# A nanobody interface with a fibronectin type-III domain

## The starting design

The starting design was a 115-residue nanobody (VHH) that could not be placed with confidence on its target, a fibronectin type-III domain-containing protein from *Dactylosporangium matsuzakiense*. All structures, and all verdicts on whether a mutation helped or harmed binding, came from computation rather than experiment.

Target sequence: MPSGLTATPRNAGTIRLTWTDNSGNESGFTVLNGAASRNAGANATSFDWDGLAPGTYMCFKVRAYNPSGVSAYTPTAQESWACATTAAV

Starting nanobody: QVQLQESGGGLVQAGGSLRLSCAVSGISSSVEMMYWYRQAPGKQRELVAIIPYKGRAGYADSAKGRFTISRDNTKNTVYLQMDNLKPEDTAVYYCNAFYDDDSYWGQGTQVTVSS

In silico complex, binder last:
Amino acid sequence: MPSGLTATPRNAGTIRLTWTDNSGNESGFTVLNGAASRNAGANATSFDWDGLAPGTYMCFKVRAYNPSGVSAYTPTAQESWACATTAAV
Amino acid sequence: QVQLQESGGGLVQAGGSLRLSCAVSGISSSVEMMYWYRQAPGKQRELVAIIPYKGRAGYADSAKGRFTISRDNTKNTVYLQMDNLKPEDTAVYYCNAFYDDDSYWGQGTQVTVSS
Repeated sequence: MPSGLTATPRNAGTIRLTWTDNSGNESGFTVLNGAASRNAGANATSFDWDGLAPGTYMCFKVRAYNPSGVSAYTPTAQESWACATTAAV
Repeated sequence: QVQLQESGGGLVQAGGSLRLSCAVSGISSSVEMMYWYRQAPGKQRELVAIIPYKGRAGYADSAKGRFTISRDNTKNTVYLQMDNLKPEDTAVYYCNAFYDDDSYWGQGTQVTVSS
């Protein structure tokens, strides 16, 4: 299970997600925003979610996966929100 | 099975108010996260507001000061109070629930704000 997910706006079209990789055997990570998911590779600790319109508010979760299964998503309801808004143009 | 039922949409004059509801059924424990999204014609779906089971609600900049998300955990229902509505708020509004490590969507309710 990854930890410490943080979302930071990079520009008007991209939010950067960063986290701590707490696993040594994952095939990758799934980044979820409620509407869609995208995958990051093994050992990743960041992911740039691009293709967004300016001023877009999004919140994210992340989990690890391998051929045996998936971890729980982070953040949990008791953790800080992993949300950001893309920059204005 | 988990089901989300939205209500409260409609046609309203600019400056008016609407209250959307989304009831969650088919669950045996609390919903971790509840969300309101919207999608206007020709635009991407965007998150409007988020509320966890415990903790502070979050809002998109376009909603701050005008919209209020709340939840009634005894009814497993989330609400969106929308005040001072503007024509640019016209969209289909969707609720989303994060429960048991999965996301569930409602069918959407149309909100139309006339000038």

Residues are numbered sequentially along each chain, not by an antibody scheme. All mutations were in the binder, and each variant was compared with the baseline, the best design up to that point.

## CDR2, CDR3 and position 32

The first variant combined Lys54Ser and Tyr59Arg in CDR2 with Asn96Gly and Phe98Leu in CDR3, where no contacts could yet be assigned. Predicted affinity was lower, and the binding mode stayed uncertain.

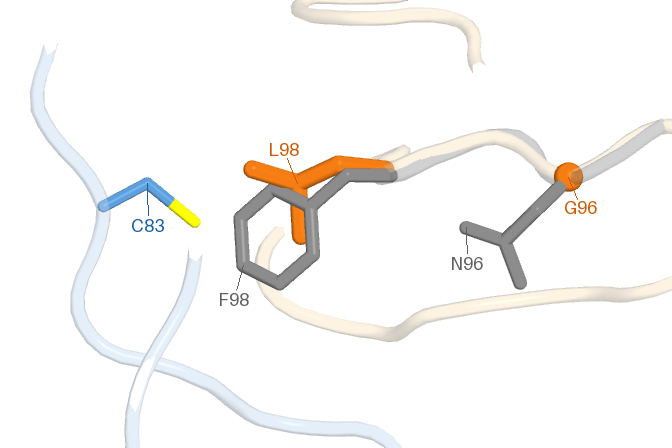
Phe98Leu and Asn96Gly near target Cys83, with the old binder overlaid on the new pose; in close-ups, old side chains are gray, new ones orange and target residues blue. Only one of the repeated predictions is pictured each time, with dashes for its possible hydrogen bonds; the text goes by what most predictions agree on, which may be fewer bonds.

Glu32Asp shortened an acid in CDR1, while Phe98Tyr added a hydroxyl in CDR3. Neither original residue had a known partner. The pair lowered predicted affinity and yielded no reliable pose.

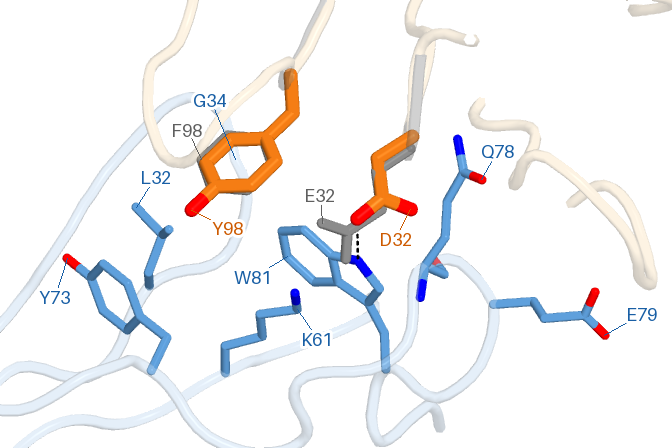
Glu32Asp and Phe98Tyr near target Leu32, Lys61 and Trp81, with the old binder overlaid.

Phe98Ser and Asp101His removed a ring and a negative charge from the still unplaced CDR3. Predicted affinity again fell, with no dependable contacts to explain why.

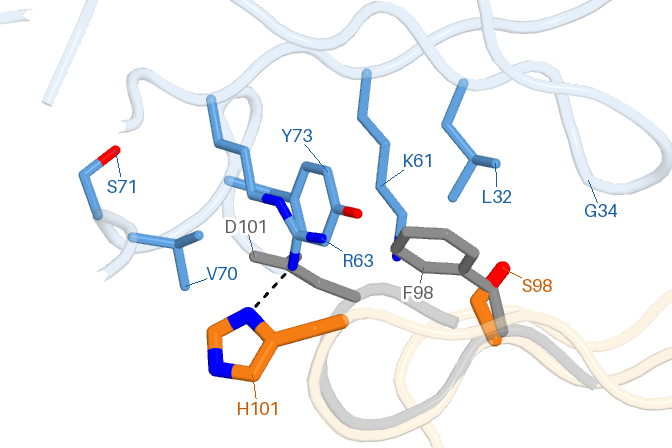
Asp101His and Phe98Ser near target Leu32, Arg63 and Tyr73, with the old binder overlaid.

In CDR2, likewise without assigned contacts, Gly58Lys added a long cationic side chain and Tyr59Thr removed a ring. The variant was predicted to bind more weakly, and its orientation remained unresolved.

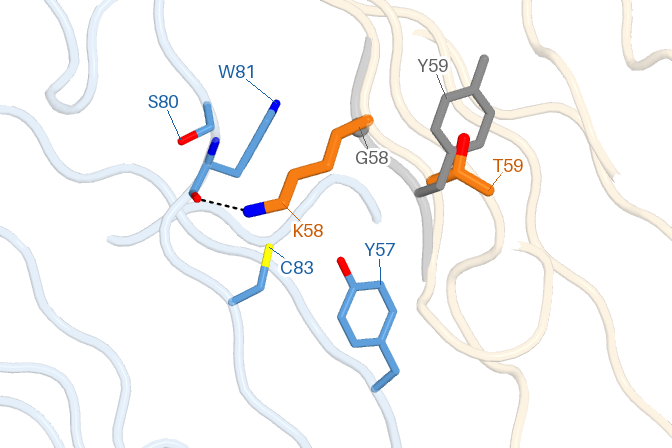
Gly58Lys and Tyr59Thr near target Tyr57 and Trp81, with the old binder overlaid.

Gly58Arg tested another positive charge in the same unplaced loop, alongside Ile51Leu. Computed affinity was lower here too, and no pose emerged. The starting design remained the baseline.

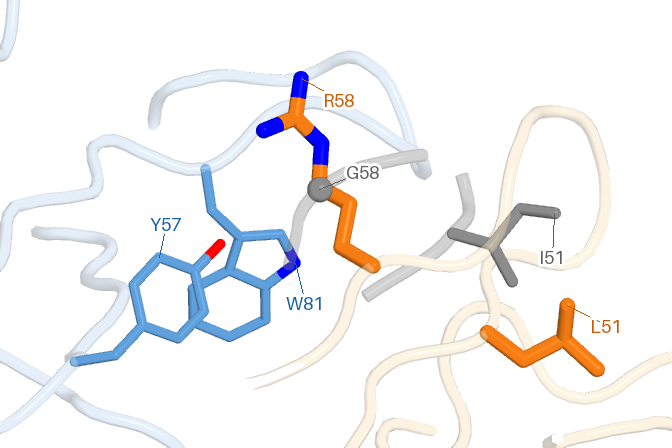
Gly58Arg and Ile51Leu near target Tyr57 and Trp81.

## The face formed by the three loops

Ser30Pro and Tyr35Asn in CDR1 were combined with Ile50Leu and Pro52Leu in CDR2, all at positions without established partners. Predicted affinity rose, a defined pose appeared, and this variant became the baseline. Leu50 lay against the target strand at Tyr57, Met58 and Cys59, and Leu52 against target Glu79 and Trp81. Pro30 only grazed target Gln78, and Asn35 made no persistent contact. The leucines plausibly supplied a nonpolar surface suited to this largely hydrophobic patch, although no single mutation could be credited.

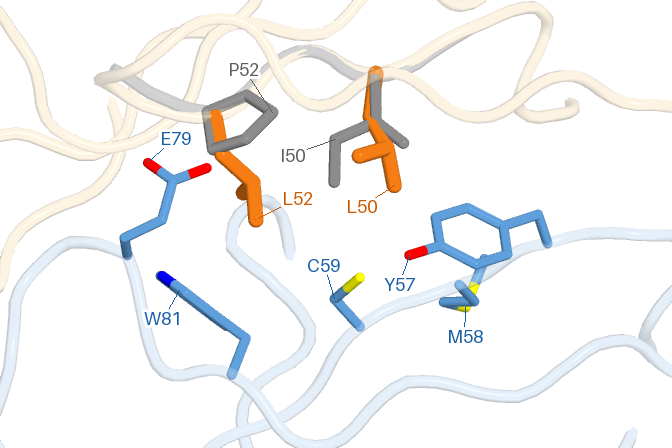
Ile50Leu and Pro52Leu against target Tyr57 to Cys59, Glu79 and Trp81, with the old binder overlaid.

Tyr59Ile was next paired with Phe98Tyr. Tyr59 had brushed target Gly55 and Tyr57, while Phe98 had rested against target Leu32, Gly34, Tyr73 and Trp81. Predicted affinity was much higher, and both mutations were carried forward. Ile59 kept only a light contact with Tyr57. Tyr98 retained Leu32, Gly34 and Trp81, but both it and binder Asp101 lost touch with Tyr73. These contacts did not explain the gain. Phe98Tyr had also appeared in a weaker variant earlier, so its value may depend on the surrounding residues.

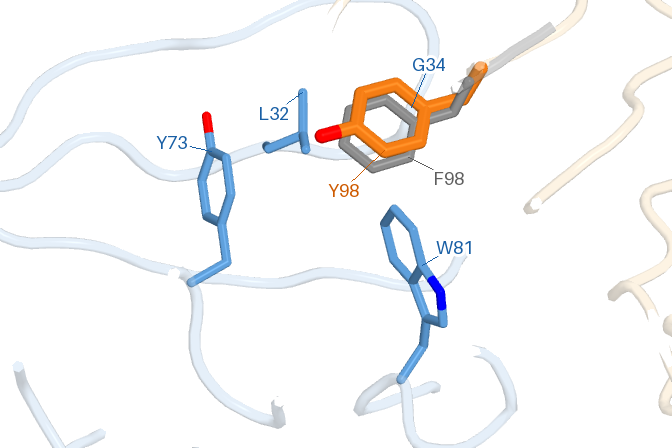
Phe98Tyr among target Leu32, Gly34, Tyr73 and Trp81.

## Positions 50, 52 and 59 and the CDR3 contacts

Leu52Lys and Tyr98Trp altered two residues that met target Trp81, the leucine also touching Glu79 and the tyrosine Leu32 and Gly34. Predicted affinity dropped sharply, and the pose became unreliable. A charge beside the target's indole ring, or a bulkier ring at position 98, may have been hard to accommodate.

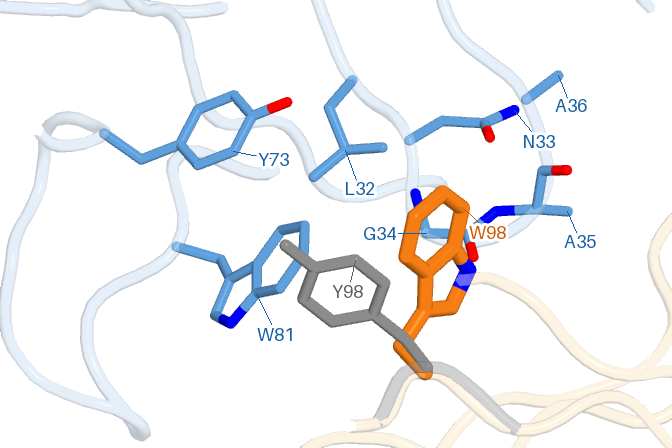
Tyr98Trp, overlaid on the earlier pose, near target Leu32, Gly34 and Trp81.

The same two contacts were probed with Leu52Asp and Tyr98Phe. The result was a far lower predicted affinity and no settled placement. Aspartate would offer little nonpolar surface to target Trp81 and might repel target Glu79. Phe98 had supported a pose before, which cast more suspicion on position 52 without isolating it.

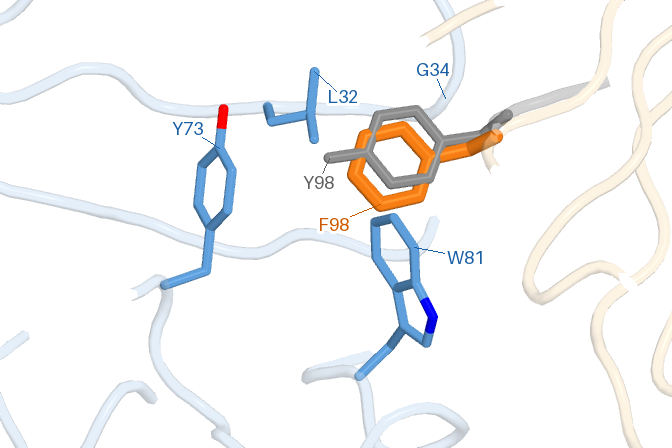
Tyr98Phe near target Leu32, Gly34, Tyr73 and Trp81.

Within CDR3, Asn96Gly removed a side chain lying against target Ala35, and Asp101Glu lengthened the acid that formed a salt bridge with target Arg63. Predicted affinity was much lower, and the binder could no longer be positioned. Since glutamate preserves the charge, lost packing or added flexibility at Gly96 was the likelier cause.

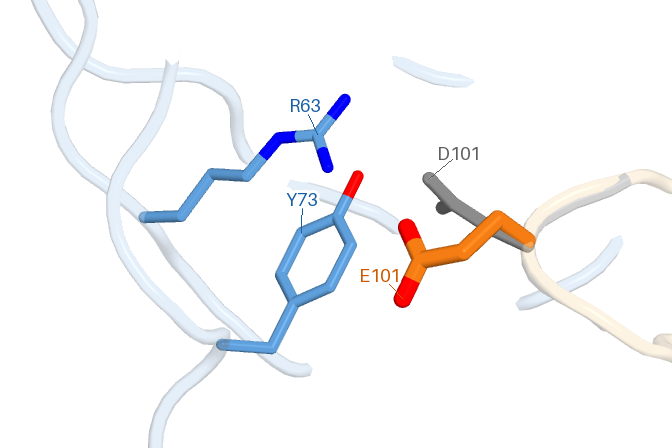
Asp101Glu, overlaid on the earlier pose, near target Arg63 and Tyr73.

Leu52His put a polar ring where leucine had met target Glu79 and Trp81, and Ile59Val trimmed a residue at the edge of target Tyr57. A large loss of predicted affinity followed, along with an uncertain pose. Like lysine and aspartate, histidine may have been a poor substitute for an aliphatic contact.

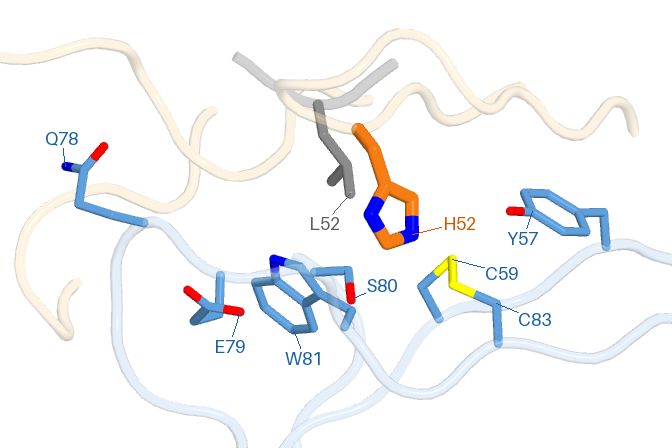
Leu52His near target Cys59, Glu79 and Trp81.

Leu50Ile and Ile59Tyr restored two starting residues. Leu50 had spanned target Tyr57 to Cys59, and Ile59 had skimmed Tyr57. Predicted affinity fell steeply, though a pose survived. Ile50 reached Tyr57 and Met58 but not Cys59, Tyr59 again brushed target Gly55 and Tyr57, and binder Arg56 lost its hydrogen bond to the backbone of target Trp81. Isoleucine branches closer to the backbone than leucine and may have fitted the strand less well, but Tyr59 could also have shifted the loop.

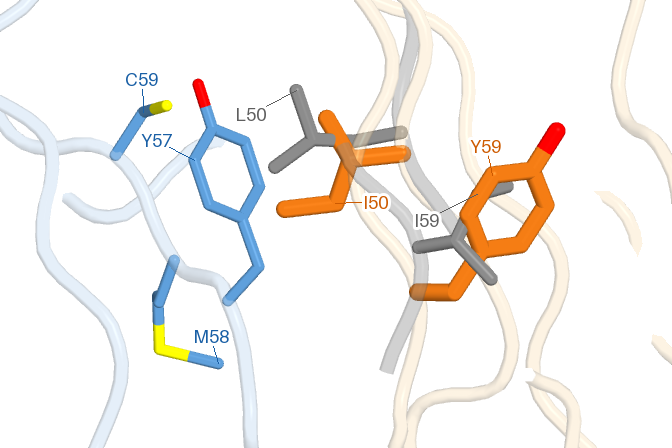
Leu50Ile and Ile59Tyr beside target Tyr57, Met58 and Cys59.

## Around target Lys61, Trp81 and Ala35

Glu32Met, Leu52Asn, Tyr98Thr and Ser103Tyr were introduced together. Binder Glu32 had formed a salt bridge with target Lys61, lain against Gln78 and Trp81, and hydrogen-bonded to Trp81. Ser103 had bonded to the backbone of target Gly34 and touched Ala35, while Leu52 and Tyr98 both adjoined Trp81. Computed affinity was far lower, with no trustworthy pose. Methionine cannot form the salt bridge, and the changes at 52 and 98 probably stripped cover from the tryptophan.

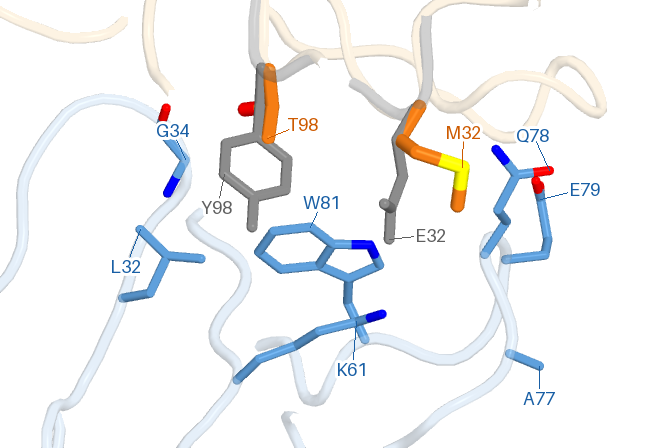
Glu32Met and Tyr98Thr, overlaid on the earlier pose, near target Leu32, Lys61 and Trp81.

Another variant carried Glu32Pro, Tyr53Trp, Gly58Thr and Tyr98Phe. Besides the contacts of Glu32 and Tyr98 around target Trp81, this involved a backbone hydrogen bond from Tyr53 to target Glu79 and a glancing contact between Gly58 and target Tyr57. Predicted affinity declined greatly and the pose dissolved. Proline removes the acid and constrains the backbone, either of which could have contributed.

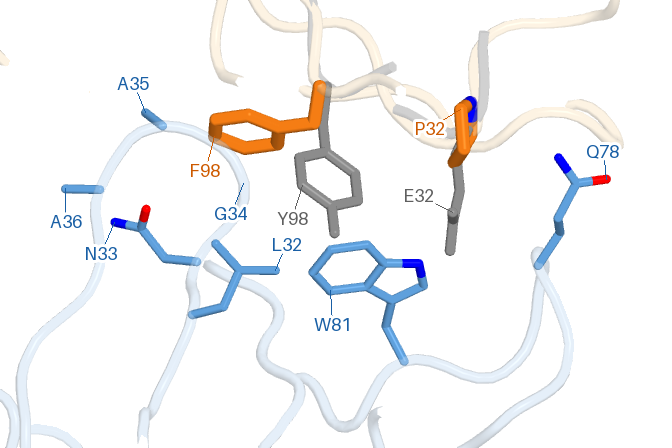
Tyr98Phe and Glu32Pro, overlaid on the earlier pose, near target Leu32, Gln78 and Trp81.

Glu32Tyr replaced the partner of target Lys61 with a neutral ring, and Gly58Ser added a small side chain beside target Tyr57. The pair gave a much lower predicted affinity and no clear binding mode. This was consistent with a need for the acid, although position 58 had changed too.

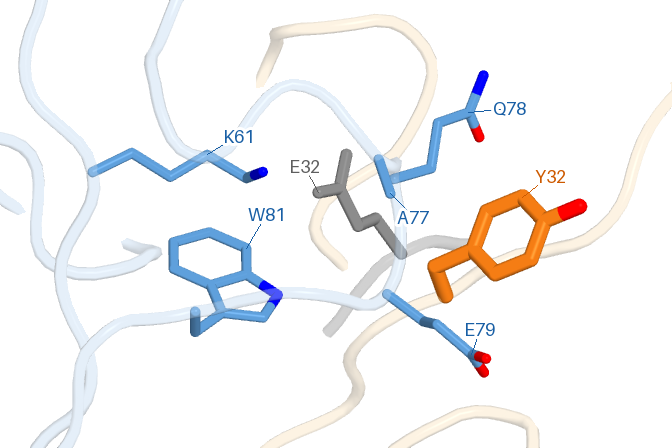
Glu32Tyr near target Lys61, Gln78 and Trp81.

Asn35Tyr, Ala57Thr, Tyr98Phe and Ser103Pro spanned all three loops. Asn35 had no lasting partner, Ala57 had grazed target Tyr57, and Tyr98 and Ser103 had both contacted target Gly34. Predicted affinity was far below the baseline, and the placement was doubtful. Proline lacks serine's hydrogen-bond donors, and the restored Tyr35 may have crowded the interface, but their effects could not be separated.

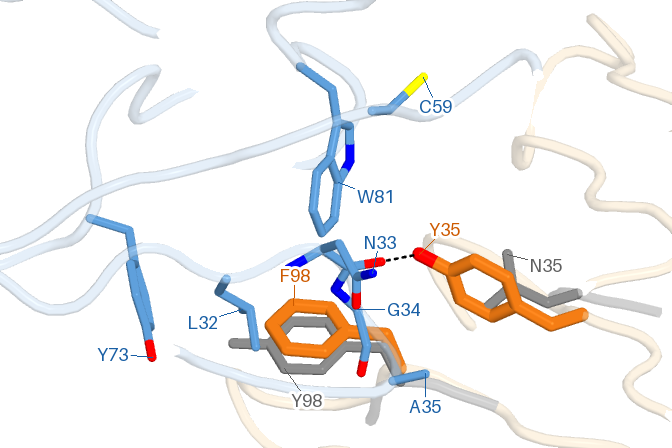
Tyr98Phe and Asn35Tyr near target Gly34, Ala35, Cys59 and Trp81.

## The CDR2 glycines and positions 33, 34 and 101

Gly55Ser and Gly58Ala added small side chains to binder glycines that had lightly touched target Glu79 and Tyr57, respectively. Despite the modest chemistry, predicted affinity was much lower. Ala58 now rested on Tyr57, but Ser55 had no stable contact, Leu50 lost target Met58 and Cys59, and Arg56 lost its bond to the target Trp81 backbone. The additions may have displaced CDR2, trading a local contact for more valuable ones. Every replacement of Gly58 had occurred in a variant predicted to be weaker, though never alone.

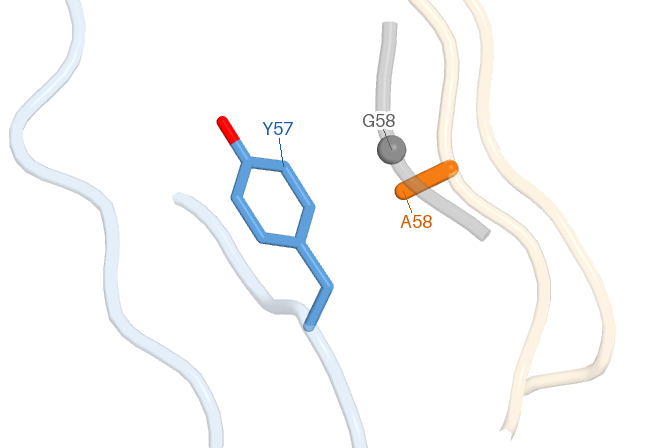
Gly58Ala beside target Tyr57.

Met33Tyr, Leu52Arg, Tyr53Lys and Gly58Met changed residues that had contacted target Trp81 (Met33 and Leu52), Glu79 (Leu52 and Tyr53) and Tyr57 (Gly58). Modelled affinity fell heavily, leaving no credible pose. Any attraction between the new positive charges and Glu79 apparently failed to offset disturbed packing.

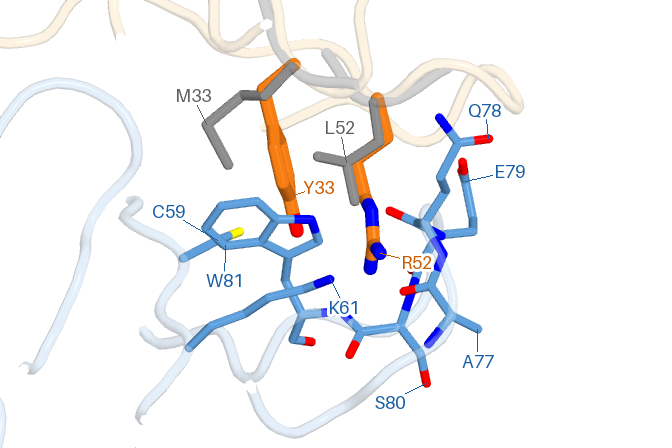
Met33Tyr and Leu52Arg, overlaid on the earlier pose, near target Lys61, Glu79 and Trp81.

Met34Tyr changed a CDR1 residue with no regular target contact, and Asp101Glu again lengthened the partner of target Arg63. Predicted affinity was higher, and both mutations were kept. Glu101 maintained the salt bridge, Tyr34 still made no consistent contact, and framework Leu47 gained one with target Thr56. A small adjustment of the binder's seating may account for the gain, which could not be assigned to either mutation. The tolerance of Glu101 here strengthened the case against Asn96Gly in the earlier pairing.

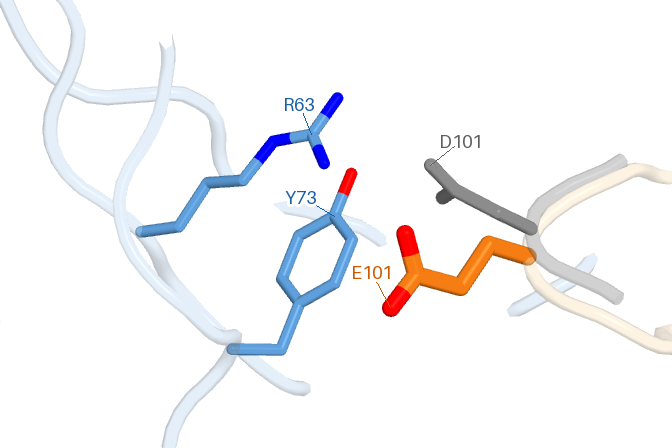
Asp101Glu near target Arg63 and Tyr73.

## The interface as a whole

This last variant was the best overall, with a confidently modelled interface and a predicted affinity far above that of the start. It carried Ser30Pro, Met34Tyr, Tyr35Asn, Ile50Leu, Pro52Leu, Tyr59Ile, Phe98Tyr and Asp101Glu.

Final nanobody: QVQLQESGGGLVQAGGSLRLSCAVSGISSPVEMYNWYRQAPGKQRELVALILYKGRAGIADSAKGRFTISRDNTKNTVYLQMDNLKPEDTAVYYCNAYYDEDSYWGQGTQVTVSS

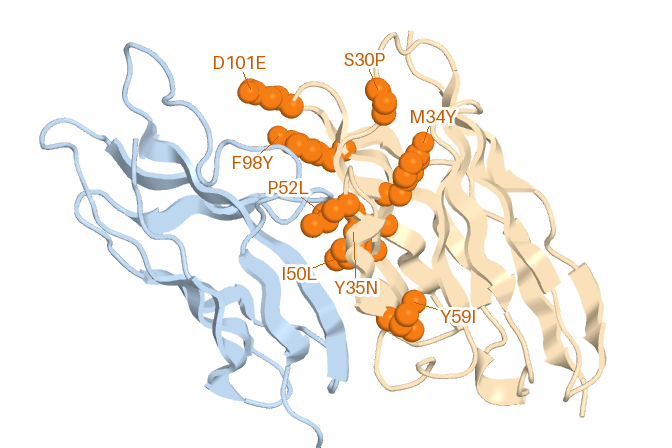
The final complex, with the target pale blue, the binder pale orange and side chains that differ from the start as orange spheres.

The predictions favored a binder that surrounded target Trp81 with nonpolar side chains, here Met33, Leu52 and Tyr98, and covered the target's Thr56 to Cys59 strand with Leu47 and Leu50. They also favored acids at binder positions 32 and 101, facing target Lys61 and Arg63. Hydrogen bonds ran from the backbones of binder Tyr53, Lys54 and Arg56 to target Glu79, from Arg56 to the target Trp81 backbone, and from framework Asp61 to the target Gly55 backbone. Binder Ser103 bonded to the backbone of target Gly34 and Ala35, with binder Tyr37, Asn96 and Trp105 gathered around Ala35.

Because mutations always came in groups, the preferences at single positions remain inferences. With that limit, the predictions favored keeping leucine at 50 and 52, tyrosine at 98, asparagine at 96, serine at 103 and glycine at 55 and 58. They argued against polar or charged residues at 52, loss of the acid at 32, and added bulk in CDR2 that could pull Leu50 off the target strand.